Engineer: The target is a cupin domain-containing (S)-ureidoglycine aminohydrolase protein from Micrococcaceae, possibly a single domain of it: MNTSTAPDPAPVRHRQRRTINTARIVLEHDPVPPGHVPGEPSSAAKRLGEIFGVEIGLWEMSQGAMSDVEAEELFVVLSGSATVQVHATNGFEAAELRLMPGTVCHLSEGMHTTWTLHEPLRKMYLVSAD

The starting design is a 78-residue minibinder: DKELDQIAINIDIAVARLNQLLEQGKVPEYDAKKLLRQFRYLKRKIEAKAPPSQREIRLGLGEEFFSDYKFMVKRYGN

Co-folded model of the target and the binder:
């Protein structure tokens, strides 16, 4: 009996997506807690992946204003525009950060900020995966 | 400082609850993880001996983070 078979295909190394087109991702929003913003704003996020102990993903928010106490994060703005006021408190100096597509920004843990989104904004975030 | 010590205890409870909700897939993951980092940051600030002038800042952070926590539990915790 002759049982010749074709070679098995090699297993795919790293069975993760190699490319992600963020422009095609539609996010379902949830309400933002009322203590952060006036009105009925909404936001969404989606984890995209992780490397070197860093999680990357998308975050977006509807037009409006938001105050927050930041966690350690890097981000790049993919679309939209905003102004971020860093308040002179908790060891930080006052600063005004202008955000537009392509802006890379570092938020330090403990910064008190007020974001003014001039239009809906989407950013790709980078944070500790732990 | 008994008030700050109680906040640190309440942080441990909130962190345990948030981790439970994350494991169950009930909460928005980015927001819950950010709140976890905020709670851990505040707990570190409480455990470090800070000048008395920073006491009100720590109390205010507690009020803000627990307000967000209560909103999340109320909306997603069922």
């Amino acid at each position: 009996m002759n049982t010749s078979t074709a070679p098995d295909p090699a297993p795919v190394r790293h069975r993760q997506r190699r490319t992600i087109n963020t422009a095609r991702i539609v996010l379902e929003h949830d309400p933002v807690p009322p203590g952060h913003v006036p009105g009925e704003p909404s936001s969404a996020a989606k984890r995209l992946g992780e490397i070197f102990g860093v999680e990357i993903g998308l975050w977006e928010m509807s037009q409006g204003a938001m105050s927050d106490v930041e966690a350690e994060e890097l981000f790049v703005v993919l679309s939209g525009s905003a102004t971020v006021q860093v308040h002179a408190t908790n060891g930080f100096e006052a600063a005004e950060l202008r955000l537009m597509p392509g802006t890379v920004c570092h938020l330090s843990e403990g910064m008190h900020t007020t974001w003014t989104l001039h239009e809906p904004l989407r950013k790709m975030y980078l944070v500790s995966a732990d | 400082d008994k008030e700050l010590d109680q906040i640190a205890i309440n942080i441990d409870i909130a962190v345990a609850r948030l981790n439970q909700l994350l494991e169950q897939g009930k909460v928005p993951e980015y927001d819950a993880k950010k709140l976890l980092r905020q709670f851990r940051y505040l707990k570190r600030k409480i455990e470090a001996k800070a000048p008395p002038s920073q006491r009100e800042i720590r109390l205010g952070l507690g009020e803000e983070f627990f307000s967000d926590y209560k909103f999340m539990v109320k909306r997603y915790g069922n």

Where do they meet?

Analyst: Binder helix 2 lies across the target's strands, where hydrophobic patches sit among acidic side chains. Helix 3 covers target Val69 and reaches the loop around Pro33. The structures are computed, and every effect comes from comparing predicted interfaces, with nothing measured.

Engineer: Call the running best the reference. What does D31P do to the start?

Analyst: Binder Asp31, in helix 2, has no stable target contact. Predicted binding is essentially unchanged, so the start remains the reference. Proline makes no contact either and seems tolerated, although it often disrupts helices.

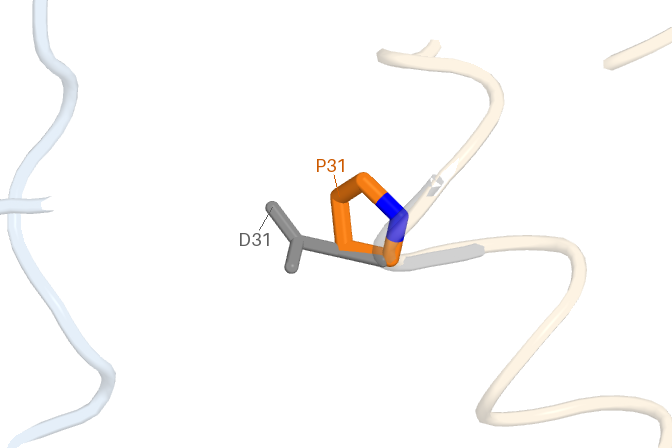
D31P, with the old side chain gray and the new one orange; target residues, blue in close-ups, are too distant to appear. Dashes in these pictures mark polar contacts in a single prediction; the discussion ignores those that don't recur across predictions.

Engineer: And K33Y+R44K+F71T?

Analyst: Binder Lys33 and Arg44 form salt bridges with target Glu55 and Glu109, while Phe71 rests on target Pro33 and Pro34. Predicted binding is much weaker. Both bridges vanish and Thr71 keeps only Pro33, but the blame cannot be divided among the mutations.

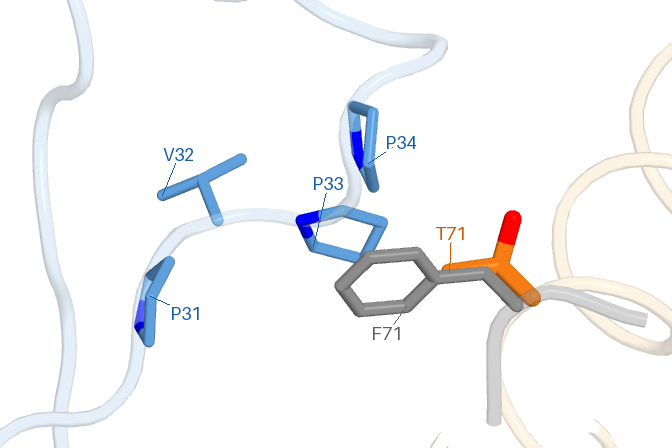
F71T beside target Pro31, Val32, Pro33 and Pro34.

Engineer: What about R37K?

Analyst: Arg37, in binder helix 2, lies against target Ala71 and Val127. Predicted affinity increases, and this mutant becomes the reference. Lys37 keeps Ala71 and hydrogen-bonds to the backbone of target Ser128, which may outweigh losing Val127.

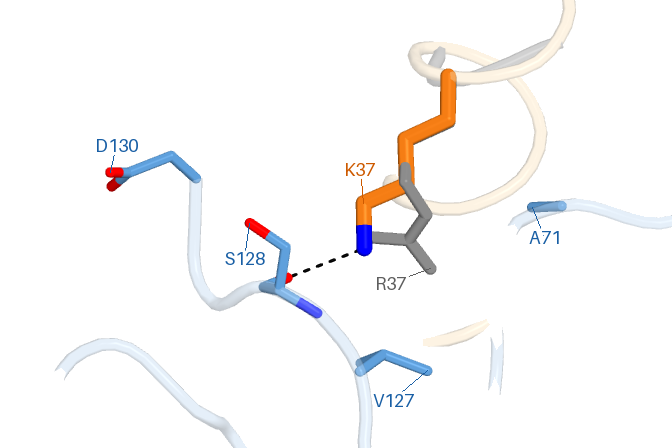
R37K among target Ala71, Val127, Ser128 and Asp130.

Engineer: How does R58L+F71S+R75K fare?

Analyst: In binder helix 3, Arg58 has no steady partner, Phe71 covers the target prolines, and Arg75 pairs with target Asp30 and touches Pro31. The mutant is predicted to bind worse. Leu58 and Ser71 hold nothing and Lys75 only grazes the loop, suggesting a looser grip there.

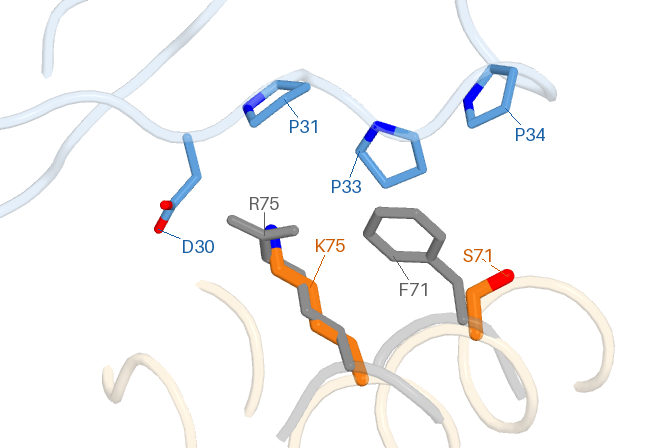
R75K and F71S near target Asp30, Pro31, Pro33 and Pro34.

Engineer: What happens with Y41N?

Analyst: Binder Tyr41 hydrogen-bonds to target Asn90 and lies over Glu109 and Gly110. Predicted affinity decreases sharply. Asn41 touches only Glu109, and the neighbouring Arg44 salt bridge is among the other losses. The ring probably supplies reach and supports its neighbours.

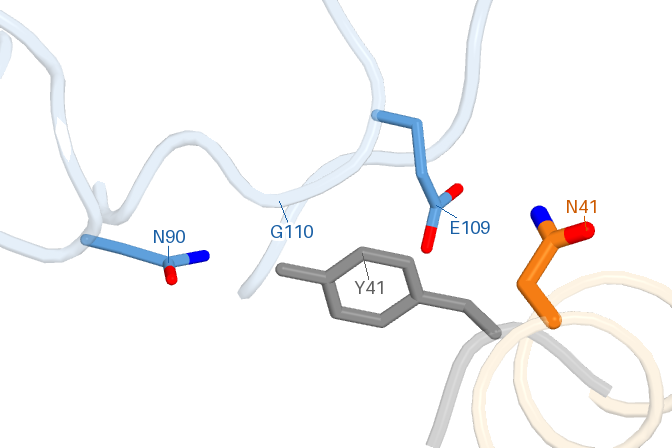
Y41N with target Asn90, Glu109 and Gly110.

Engineer: And R40K?

Analyst: Binder Arg40 only brushes target Asp130. Predicted binding is about the same, and the reference stays. Lys40 has no lasting contact, as suits a peripheral position.

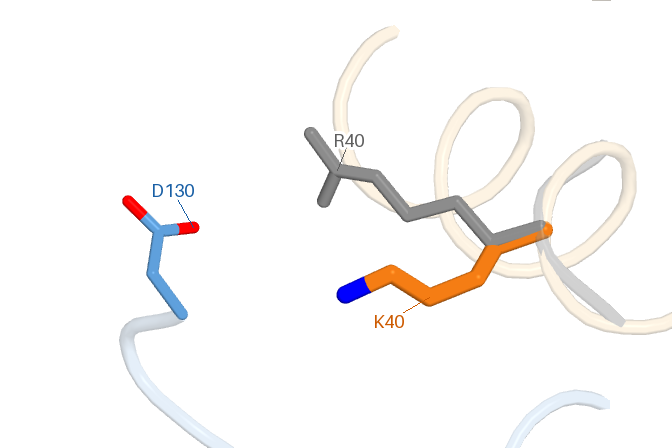
R40K near target Asp130.

Engineer: What of Y30L+K33R+K34H?

Analyst: Binder Tyr30 nestles against target Ala45, Trp59 and Tyr125 and hydrogen-bonds to Glu73. Lys33 pairs with target Glu55, close to Arg47, and Lys34 with target Asp68 and Glu70. The combination is expected to hurt badly. The binder cannot be placed reliably, so its new contacts are unknown.

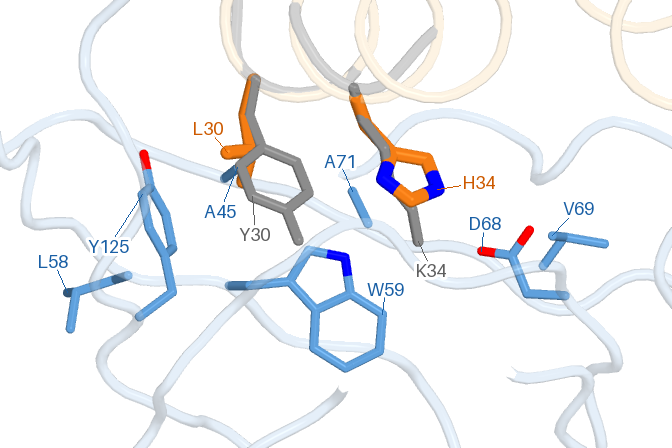
K34H and Y30L overlaid on the reference pose, near target Ala45, Trp59, Asp68 and Tyr125.

Engineer: And Y30V by itself?

Analyst: This replaces the same tyrosine and keeps both lysines. Predicted binding is far weaker, again without a dependable pose. Valine is presumably too short to fill the patch at target Trp59, and it has no hydroxyl for Glu73.

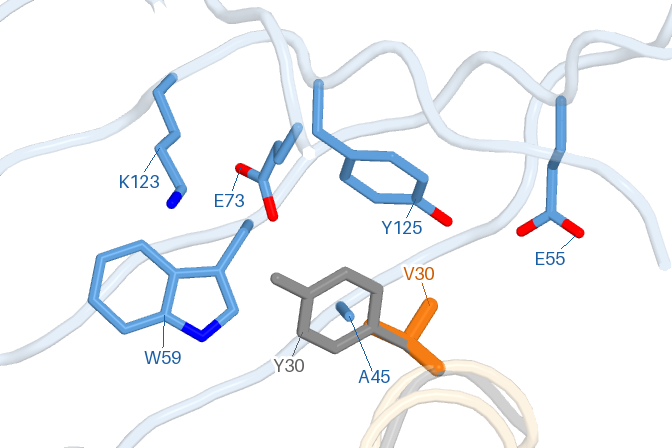
Y30V overlaid on the reference pose, with target Ala45, Trp59, Glu73 and Tyr125.

Engineer: What does E64K do?

Analyst: Glu64, in binder helix 3, sits near target Asp68, another negative charge. Predicted binding is improved, and E64K joins R37K in the reference. Lys64 lies against that aspartate in a salt bridge. Turning repulsion into attraction likely explains the gain, even though the binder's own Asp68 loses contact with target His36.

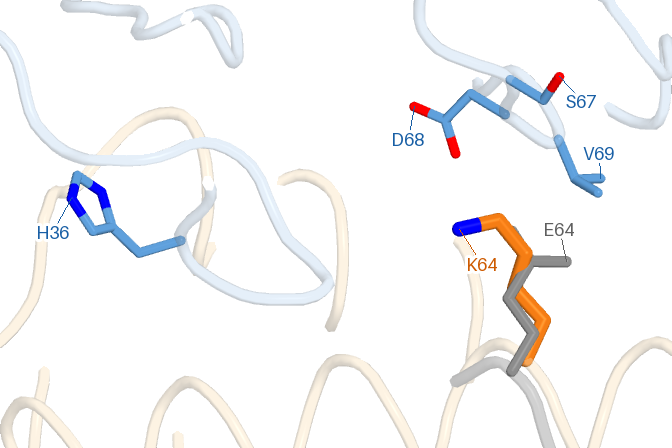
E64K beside target His36, Ser67, Asp68 and Val69.

Engineer: How about L61E?

Analyst: Binder Leu61, also in helix 3, rests on target Val69. Predicted affinity decreases greatly, and no trustworthy pose emerges. A charge against that hydrophobic side chain may be costly in this particular sequence.

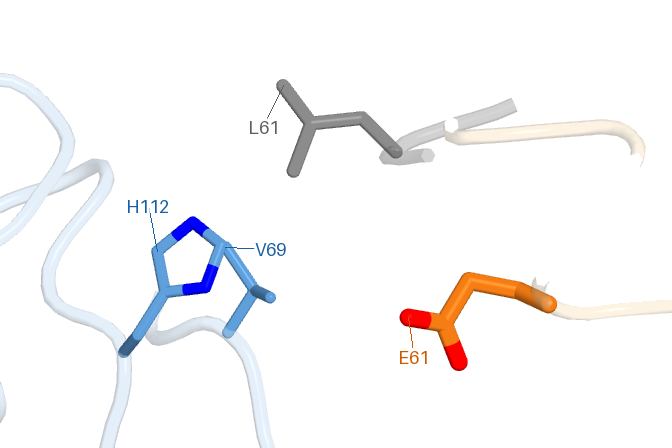
L61E overlaid on the reference pose, beside target Val69 and His112.

Engineer: And F65M+F71E+M72F?

Analyst: Binder Phe65 covers target Val69, Phe71 meets target Pro33, and Met72 has no regular partner. This mutant is predicted to bind much worse. Met65 scarcely reaches Val69, Glu71 still meets Pro33, and Phe72 adds no contact. Poorer cover of Val69 is a plausible cause, but it is not isolated.

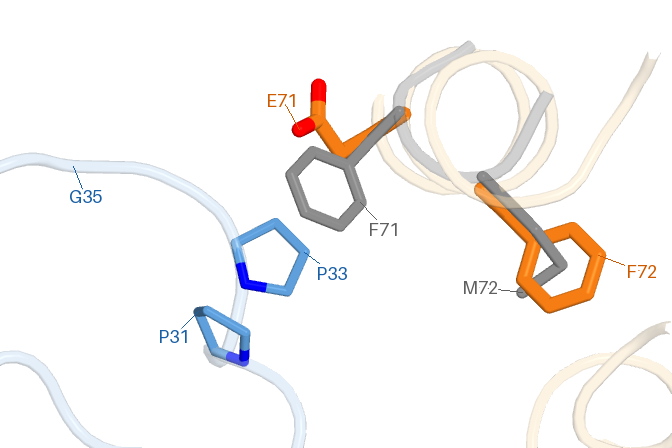
F71E and M72F near target Pro31, Pro33 and Gly35.

Engineer: What about K33Q?

Analyst: Binder Lys33 bridges to target Glu55, while sitting near the positive Arg47. Predicted binding is reduced. Gln33 merely skims target Asp130, so the bridge seems to be worth more than relief from repulsion.

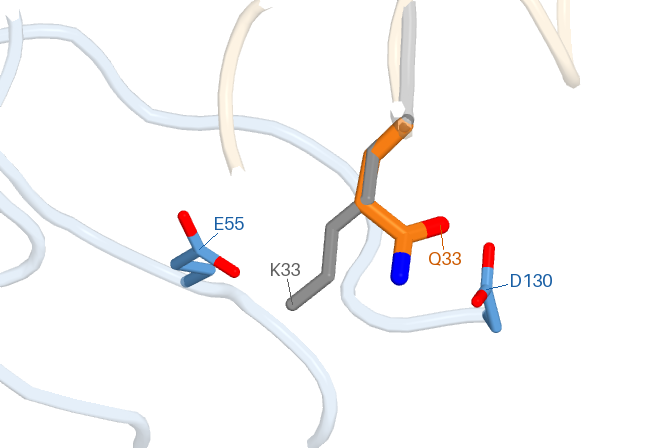
K33Q with target Glu55 and Asp130.

Engineer: And K74E?

Analyst: Lys74, in binder helix 3, makes no persistent target contact. Predicted binding is practically unchanged, so the mutation is not kept. Glu74 also lacks a partner, which probably explains why reversing the charge matters little.

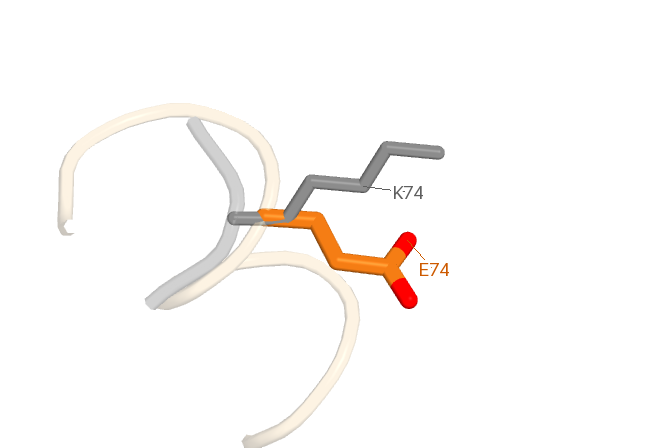
K74E, with no target residue close enough to draw.

Engineer: How does K37R+L61E+K74E fare?

Analyst: Binder Lys37 touches target Ala71 and Ser128, bonding to the latter's backbone, while Leu61 sits on target Val69 and Lys74 is free. Predicted binding is stronger, and all three mutations enter the reference. Arg37 keeps the backbone bond and regains target Val127. Glu61 lies against Val69 and target His112, hydrogen-bonding to the histidine, and binder Arg58 bonds to target Asn90.

The single mutants do not add up to this: in the predictions, L61E alone hurts greatly, K74E is neutral, and lysine beats arginine at 37 in the starting design. Perhaps the accompanying mutations allow a pose that satisfies Glu61, but none can take the credit alone.

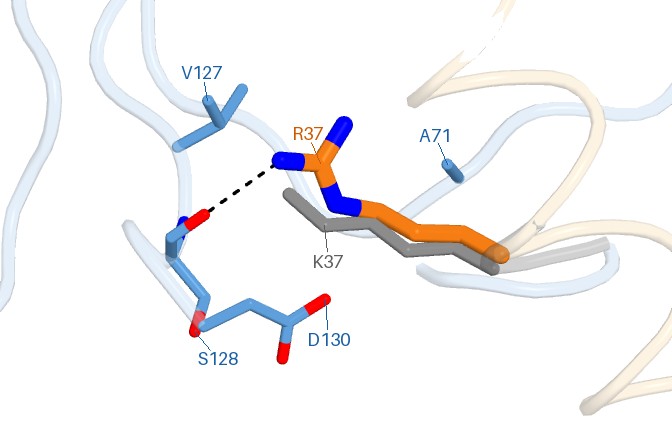
K37R among target Ala71, Val127, Ser128 and Asp130.

Engineer: What happens with Y30Q?

Analyst: Binder Tyr30 still contacts target Ala45, Trp59, Tyr125 and Glu73. The mutation is expected to hurt. Gln30 retains only Ala45, suggesting that, like valine, it cannot stand in for a large ring tipped with a hydroxyl.

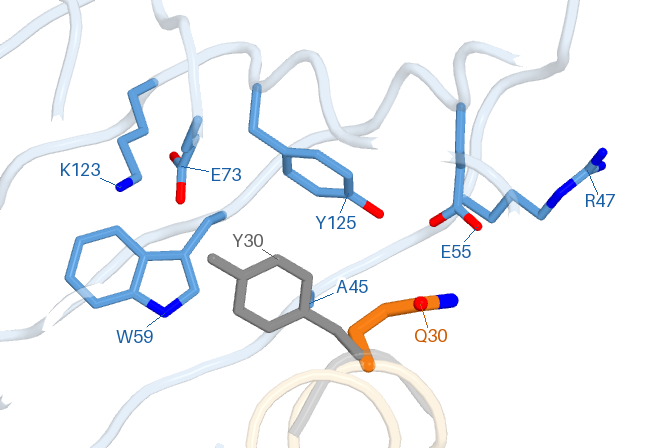
Y30Q with target Ala45, Trp59, Glu73 and Tyr125.

Engineer: And R40H?

Analyst: Binder Arg40 remains at the edge of contact with target Asp130. Predicted affinity holds roughly steady, and the reference stands. His40 finds no stable partner, so this position again seems to contribute little.

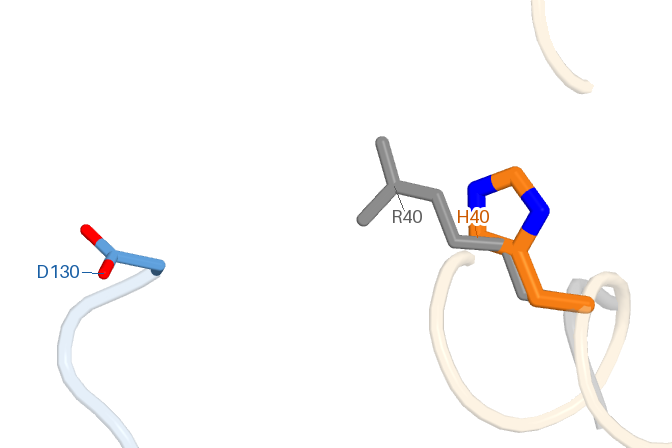
R40H near target Asp130.

Engineer: What does Q38Y do?

Analyst: Gln38, in binder helix 2, hydrogen-bonds to target Asp68 and the backbone of Val69. Predicted binding is greatly reduced. Tyr38 keeps both bonds and even adds packing against Val69, but the binder loses links elsewhere, including Tyr30 to target Glu73 and Lys34 to target Glu70. The bulkier ring may push the helix out of position.

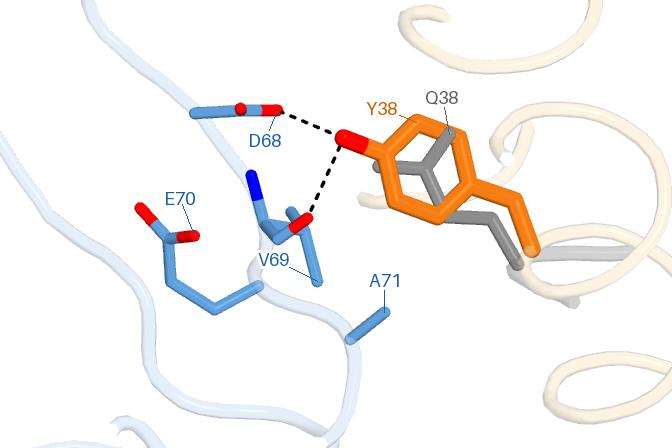
Q38Y beside target Asp68, Val69, Glu70 and Ala71.

Engineer: How about F71I?

Analyst: Binder Phe71 leans on target Pro33. Predicted binding is about unchanged, and Phe71 stays. Ile71 makes the same contact, so an aromatic ring appears unnecessary.

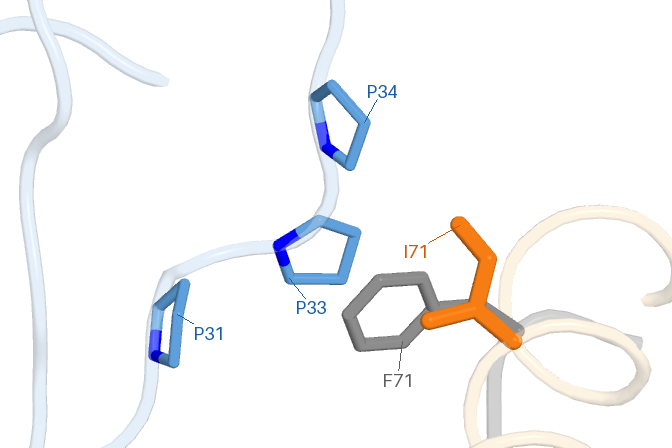
F71I near target Pro31, Pro33 and Pro34.

Engineer: Which design is best overall?

Analyst: The reference that emerges from K37R+L61E+K74E: DKELDQIAINIDIAVARLNQLLEQGKVPEYDAKKLLRQFRYLKRKIEAKAPPSQREIRLGEGEKFFSDYKFMVERYGN

With position 37 back to arginine, it differs from the start by L61E+E64K+K74E. It is predicted to bind far better than the start, with a confidently modelled interface.

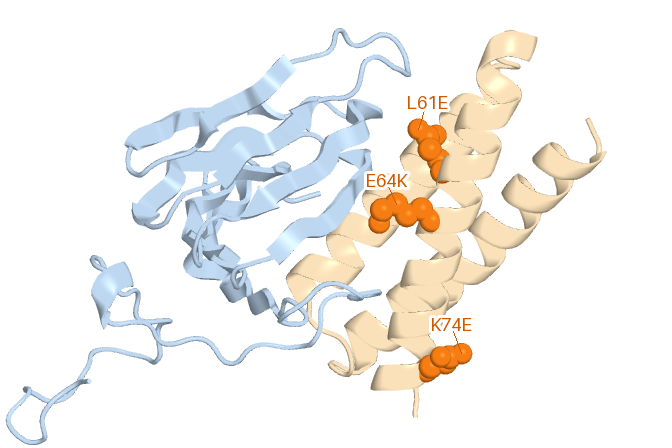
The final complex, with the target pale blue, the binder pale orange and the side chains changed by L61E+E64K+K74E as orange spheres.

Engineer: So what does this target want from a binder?

Analyst: The predictions favor two tyrosines on helix 2: Tyr30 against target Trp59 and Tyr125, and Tyr41 reaching target Asn90. They favor positive side chains opposite the target's acids, most clearly Lys33 for Glu55 and Lys64 for Asp68. Binder Lys34, Arg44 and Arg75 also form salt bridges, though their separate worth is unknown. Position 38 suits a slim glutamine, and position 37 takes lysine or arginine, depending on context, to reach the backbone of target Ser128.

On helix 3, they favor keeping Phe65 over target Val69, with phenylalanine or isoleucine at 71. Glu61 is favored only in the combination where it bonds to target His112. Binder positions 31, 40 and 74 tolerate the substitutions tried. The predictions argue against shrinking either tyrosine, neutralizing Lys33, crowding position 38 or placing an acid at 64.